Mutating a minibinder against an Eggerthellaceae cysteine-rich domain-containing protein

The target is a cysteine-rich domain-containing protein from Eggerthellaceae, possibly just one domain of it.

Target sequence: MLRVGHCYNGADESRRTCRGGRCRGTRRGVRRGGTCRRALGRQVPGEGRYMNYTFEDVLAASTVECTYPGLEAVRVEHGASQGQAQAGAAAGTSCGSLFFPGCSFLNYALPLVQSVYELLEGAGEVDGMSLLCCGKILEYEGDGGAARASFERQLRERIAHTDVKRIVAACPNCVYALRKLLAADERTAGIQVVPLPRVLVDMGYRVDPATAADTVYNDQRIDPGTPITFCPKDSCPDRATGEFADALREIMADTSLVEPNYARKRSYCCGSRPRAAGHYDLGDKMARRHGDHARQAGANALVTACISCTFSIVGSGCEVPVFHYLELLFGWNIPWYLAEGYMKLRFLLEDADTARDVRGYKGIG

Starting binder, a helical design of 71 residues: MKKRLTEEEKKEKWKEILKDPEIKREALRQLIIREHQFQMGNITKKEVEEEADEIENIPEEVLIQLLLKYF

Co-folded model of the target and the binder:
Amino acid sequence: MLRVGHCYNGADESRRTCRGGRCRGTRRGVRRGGTCRRALGRQVPGEGRYMNYTFEDVLAASTVECTYPGLEAVRVEHGASQGQAQAGAAAGTSCGSLFFPGCSFLNYALPLVQSVYELLEGAGEVDGMSLLCCGKILEYEGDGGAARASFERQLRERIAHTDVKRIVAACPNCVYALRKLLAADERTAGIQVVPLPRVLVDMGYRVDPATAADTVYNDQRIDPGTPITFCPKDSCPDRATGEFADALREIMADTSLVEPNYARKRSYCCGSRPRAAGHYDLGDKMARRHGDHARQAGANALVTACISCTFSIVGSGCEVPVFHYLELLFGWNIPWYLAEGYMKLRFLLEDADTARDVRGYKGIG
Amino acid sequence: MKKRLTEEEKKEKWKEILKDPEIKREALRQLIIREHQFQMGNITKKEVEEEADEIENIPEEVLIQLLLKYF
């Protein structure tokens, strides 16, 4: 039995022990009709009141080690801020539209989760968010798919007892997995799953080149003042529809962006899949090759719409810096180089023997 | 499959694994990153290592209490 950790409001008090008065940046004017863009280059105010988990809840939401009881996290009420969504804010609708960041965002990029949720909720695009995993990583269990099927039944049952009509999912893996699992039951088959970057583009957001440049220079592998040209790395789960690929190019439209030879339907694995199968050298080699292809196309930076692609390429030792488009949009530098160490510590706390083989966990994206 | 540890069980696990200096160094890095993430601050790789150097001598009991916030 897989145990999903409990998700509850505890993160706000942790943030209240912060040093200094750092605040999450507020959105400025949104460019409607293509003339005004929100300036998203600053730290977002750290109010924390729509992040109501302990750190343990974030950990538990991110792995196949989470059990079914963790699916009891109040997704609609939780995203409605547990009564603090102000009984009237979502009154009568409960949660018509749910933000689904996915376990990789929750584990590795919590500032991006907070920034996105504030932006979507403040604009009325979502009424709440879920801390749950989509379960895609469970396909690597050597049990004939039993664990994944059980997880998917339980997740689908939870969703079926809500009035959610729309899920805004941050991750291509989650869009793929949720569409598949929701389609299996007529109670949930009508729920729309929409890629996050499409929602952001339709809201009028575009990556500001100045914010993107600052974010790239803060990575310290490209000297300030050097012109930056991005190359997209399209994700495997998105090949059939191209929805993330399309929206990524649209949200990056104001930047210098060049196409690699292997894009969209011709994209190849970032290396996460071979790593999940234990072929770490192959995975690293595949990941580094994306840097080579970016340089061949005339780029000096990679941009992705997939967390697992991002940290897989960073972890490979690729010399071309890689950014998730949300980092460029908000001006955040997520420390992808620490993702493996984080998982190693997590497994050491849960199971000393399992934790010594942290490699088995690297494939969770 | 896996039982979630109690807070006391986590303390004992931390005492055991922090004996490895490489694990302790990683725990310091993760503590620093989590503090900055919850404060919504960017921090460079160099700054993480500099802060880890600054708190390297933190008493183990204090370090474990801080880590329990994030693990």

The site centres on a largely hydrophobic helical stretch of the target (L338, Y342, L345, L348, L349), with a neighbouring loop (G331 to P335) and P111 nearby. The binder meets it mainly through helix 2, supported by helix 1, the loop residue N42 and the terminal F71. All structures and outcomes here are computed predictions, not measurements.

Step 1. If R to W at position 34 and M to Q at position 40 are tested together, they should come out behind the running best, the starting design. In binder helix 2, W34 still rests against target Y342 but lacks the arginine's hydrogen bond to the target N107 backbone. The more polar Q40 gives up the methionine's packing against target R15 and W332. Either loss could be responsible.

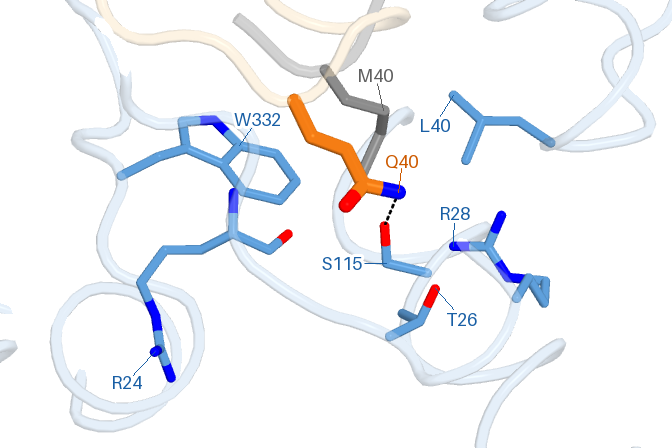
M to Q at position 40, with the old binder overlaid on the new pose, the old side chain gray, the new one orange, and target residues including S115 and W332 blue. These views use one predicted model apiece and draw its polar contacts as dashes; a bond that most other predictions lack is treated as absent in the text.

Step 2. The variant with E to Y at position 35 and M to Y at position 40 is predicted to bind far less tightly than the running best. Beforehand, binder E35 has no stable target partner, while M40 touches target R15 and W332. With both tyrosines in helix 2, the binder cannot be placed reliably, so contacts offer no explanation.

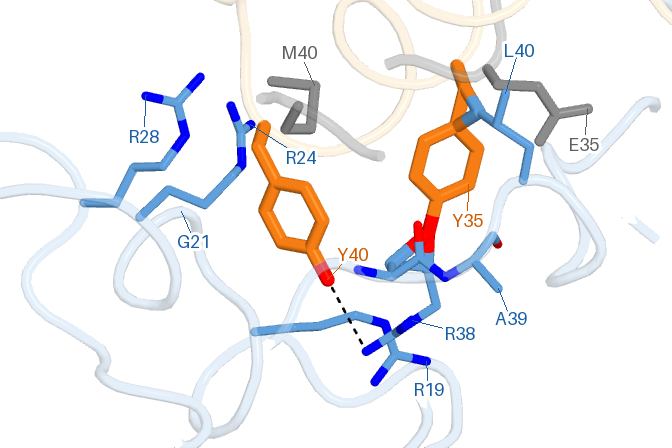
E to Y at position 35 and M to Y at position 40, with target R19, R24, R28 and R38.

Step 3. I to V at position 33, within the binding region of helix 2, is predicted to favor binding. Valine keeps the isoleucine's contacts with target P335 and L338 while being one carbon smaller. The binder resettles, bringing its E26 to target I364 and its M40 to target Q114, so a smaller side chain may let the helix seat better. V33 is carried forward.

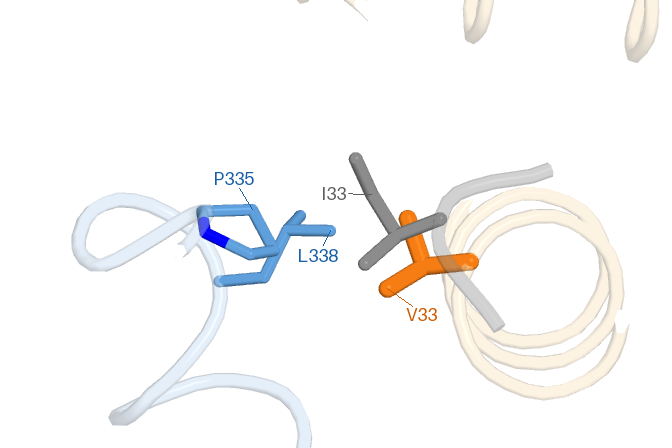
I to V at position 33, with target P335 and L338.

Step 4. The mutant with N to R at position 42 and F to M at position 71 is expected to bind far less avidly than the running best. Binder N42 hydrogen-bonds to the target backbone at G331 and N333 and leans on W332; the longer arginine trades all this for contact with target N218. At the binder's terminus, M71 keeps target Y342 and L345 but loses R346 and L349, which the phenyl ring covers. Both mutations plausibly hurt.

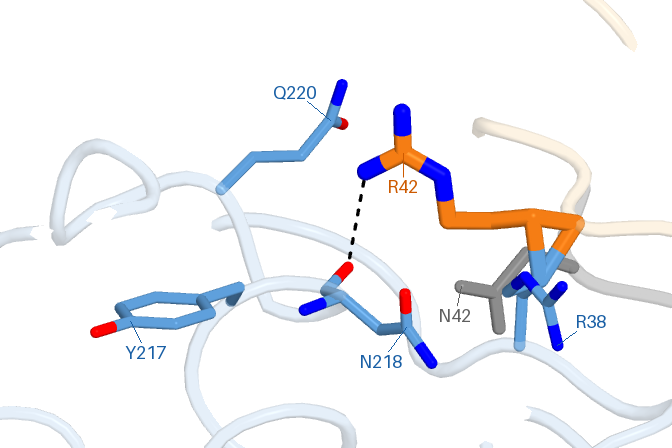
N to R at position 42, old binder overlaid on the new pose, with target Y217, N218 and Q220.

Step 5. If L to E at position 5 and Q to W at position 37 are tested together, they should come out ahead of the running best. In helix 2, Q37 reaches only target P111, whereas W37 spreads across L110, P111 and P335, a nonpolar patch suited to a broad ring. In the binder's opening loop, L5 lies against target L349 and E350, while E5 only grazes L349. The tryptophan looks the likelier contributor, but this step cannot separate them. Both are carried forward.

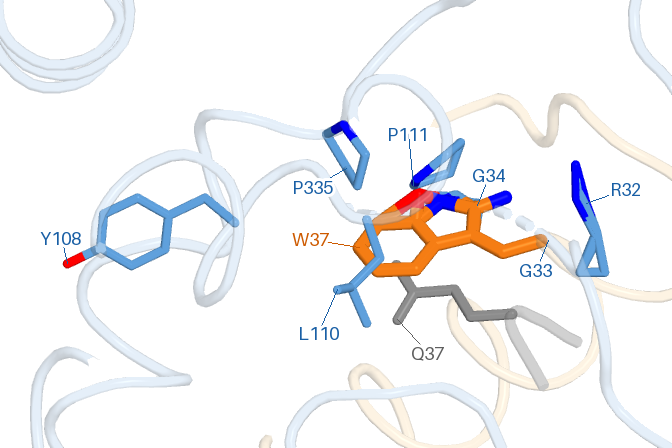
Q to W at position 37, with target Y108, L110, P111 and P335.

Step 6. The variant with Q to N at position 39 and G to E at position 41 is predicted to bind about as well as the running best. Neither amide at binder position 39 engages the target steadily. In the following loop, E41 replaces the glycine's faint touch on target W332 with a salt bridge to target R3, while binder V33 slips off target L338. These changes may offset each other. Neither mutation is kept.

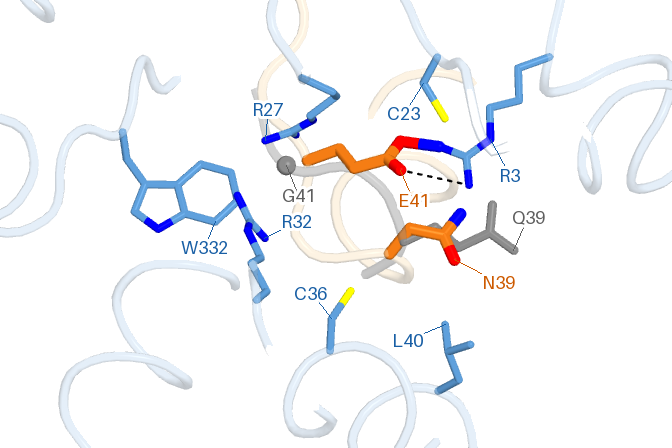
Q to N at position 39 and G to E at position 41, old binder overlaid on the new pose, with target R3 and W332.

Step 7. K to Q at position 69 with F to W at position 71, at the binder's C-terminal end, is predicted to disfavor binding. Binder K69 has no lasting contact, and Q69 merely brushes target T67. W71 holds target Y342 and L349 but loses L345 and R346, suggesting that the larger ring fits this patch less well than phenylalanine.

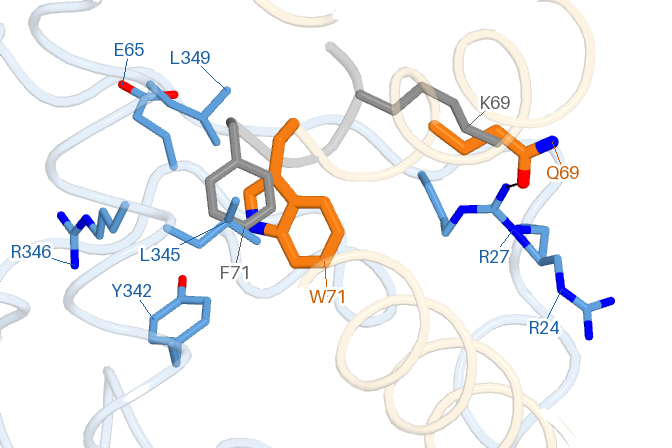
K to Q at position 69 and F to W at position 71, with target Y342, L345, R346 and L349.

Step 8. The mutant with E to D at position 22 and K to Y at position 45 is expected to bind much less avidly than the running best. Binder position 22 has no steady partner either way, and position 45, in helix 3, stays against target Y337. The binder moves, but the contacts do not explain the large drop.

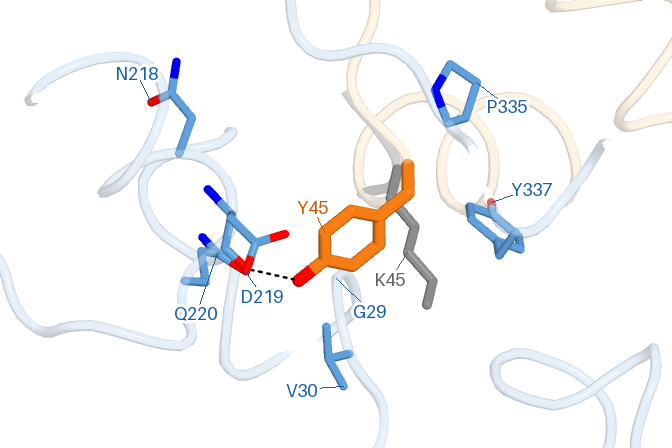
K to Y at position 45, old binder overlaid on the new pose, with target Q220, P335 and Y337.

Step 9. If W to M at position 37 is tested, it should come out behind the running best. Methionine retains target P111 and P335 but misses L110, and binder N42 stops packing against target N333. This single mutation suggests that a slim, flexible hydrophobe cannot replace the indole's broad surface.

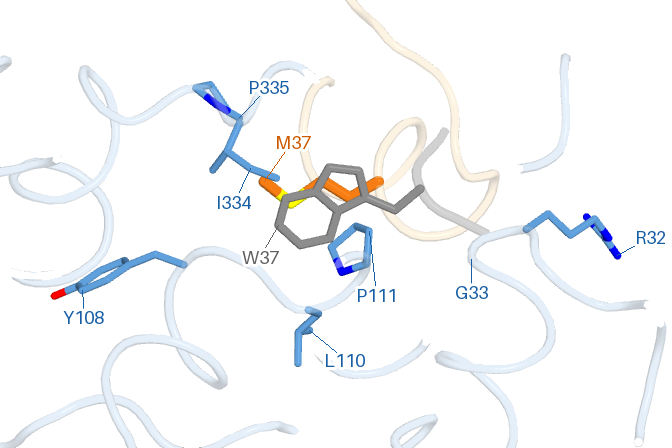
W to M at position 37, with target L110, P111 and P335.

Step 10. The variant with W to Y at position 37 and Q to R at position 39 is predicted to bind less tightly than the running best. Binder Y37 keeps both target prolines but exchanges L110 for Y68, and position 39 remains without a steady partner. The salt bridge from binder K2 to target D57 also disappears. Losing L110 may matter again, though an effect of R39 cannot be excluded.

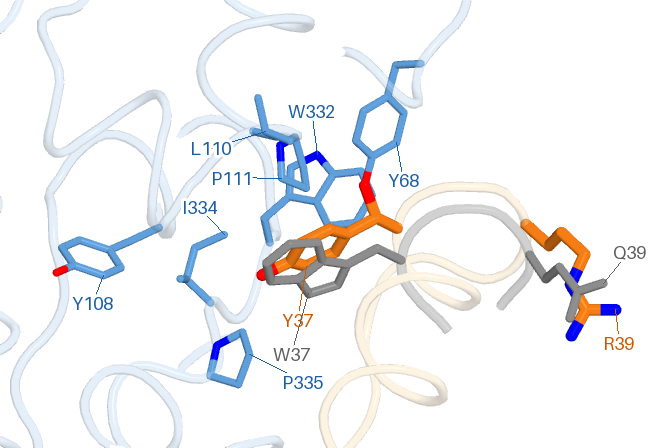
W to Y at position 37 and Q to R at position 39, with target Y68, L110, P111 and P335.

Step 11. E to A at position 35 with W to M at position 37, both in helix 2, is predicted to disfavor binding strongly. M37 now touches only target P111. Binder N42 loses its packing against target W332 and N333, and binder K2 loses its salt bridge. The drop exceeds that for M37 alone, so E35 may help indirectly, although neither it nor alanine contacts the target steadily.

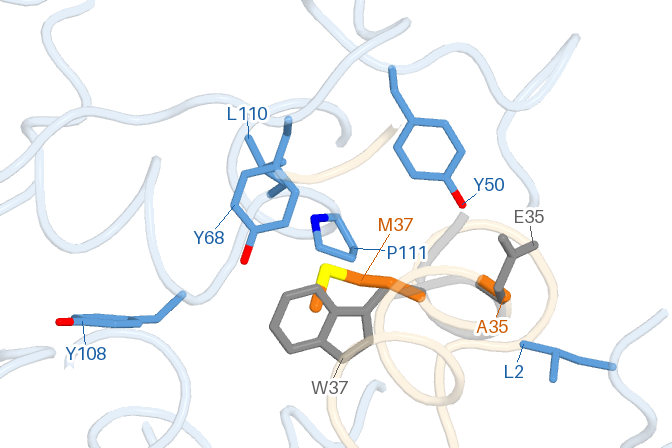
E to A at position 35 and W to M at position 37, old binder overlaid on the new pose, with target Y108, L110 and P111.

Step 12. The mutant with V to L at position 33 is expected to bind less avidly than the running best. Leucine meets the same target residues, P335 and L338, but the binder shifts and its K2 parts from target D57. As with isoleucine, the extra bulk may keep the helix from seating well.

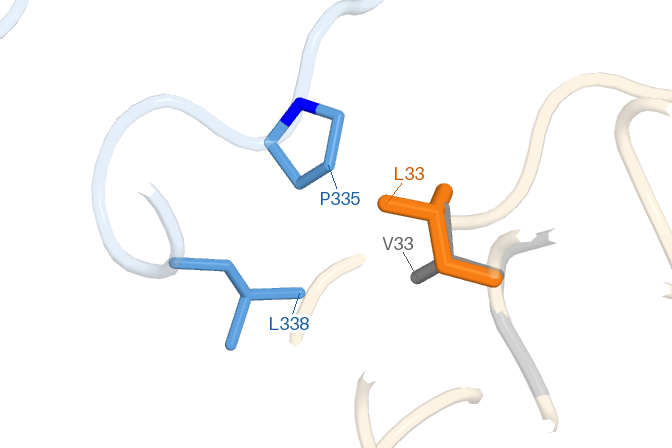
V to L at position 33, old binder overlaid on the new pose, with target P335 and L338.

Step 13. If Q to N at position 39 is tested alone, it should come out roughly level with the running best. Neither side chain holds a target contact, which probably explains the tolerance. It also suggests that E41 brings little net benefit in step 6. Q39 stays.

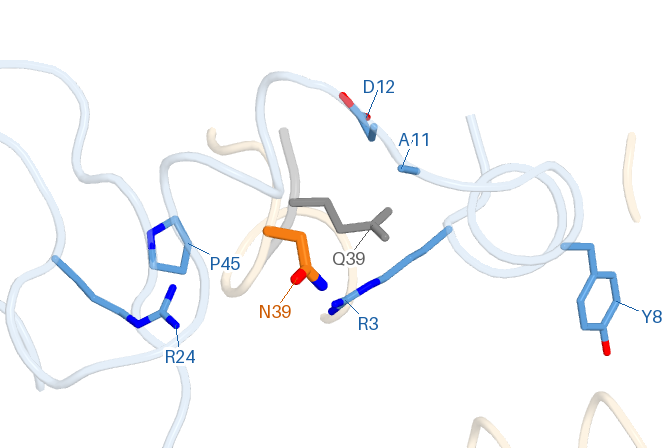
Q to N at position 39, with target R3, Y8, D12 and R24.

Step 14. The variant with W to F at position 37 is predicted to bind less tightly than the running best. Phenylalanine keeps target P111 and P335 and picks up Y108 but, like methionine and tyrosine, loses L110. Aromatic character alone appears insufficient without tryptophan's reach, and W37 stays.

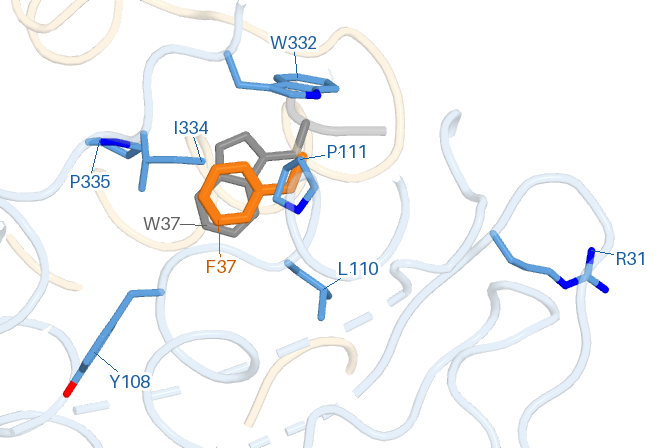
W to F at position 37, with target Y108, L110, P111 and P335.

The overall best is the design from step 5, carrying L to E at position 5, I to V at position 33 and Q to W at position 37. It is predicted to bind far better than the start, with a confidently modelled interface.

Final sequence: MKKRETEEEKKEKWKEILKDPEIKREALRQLIVREHWFQMGNITKKEVEEEADEIENIPEEVLIQLLLKYF

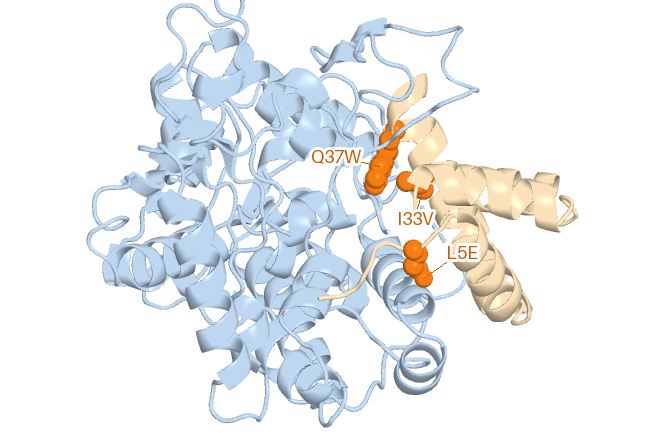
The final complex, with the target pale blue, the binder pale orange and side chains that differ from the start as orange spheres.

The predictions favor a binder whose helix 2 sets a small valine at position 33 against target P335 and L338, and a tryptophan at position 37 across target L110, P111 and P335. Isoleucine or leucine at 33 and smaller hydrophobes at 37 fare worse. Paired mutations suggest, less directly, keeping binder N42 for hydrogen bonds to the target loop, F71 for the hydrophobic helical face, and R34 and E35 in helix 2. Binder W14, I17 and I23 cover the target's leucines and Q30 hydrogen-bonds to the target L338 backbone, though none is varied here. The predictions discourage combining D22 with Y45 or placing tyrosines at both 35 and 40, and show no gain from shortening the side chain at 39.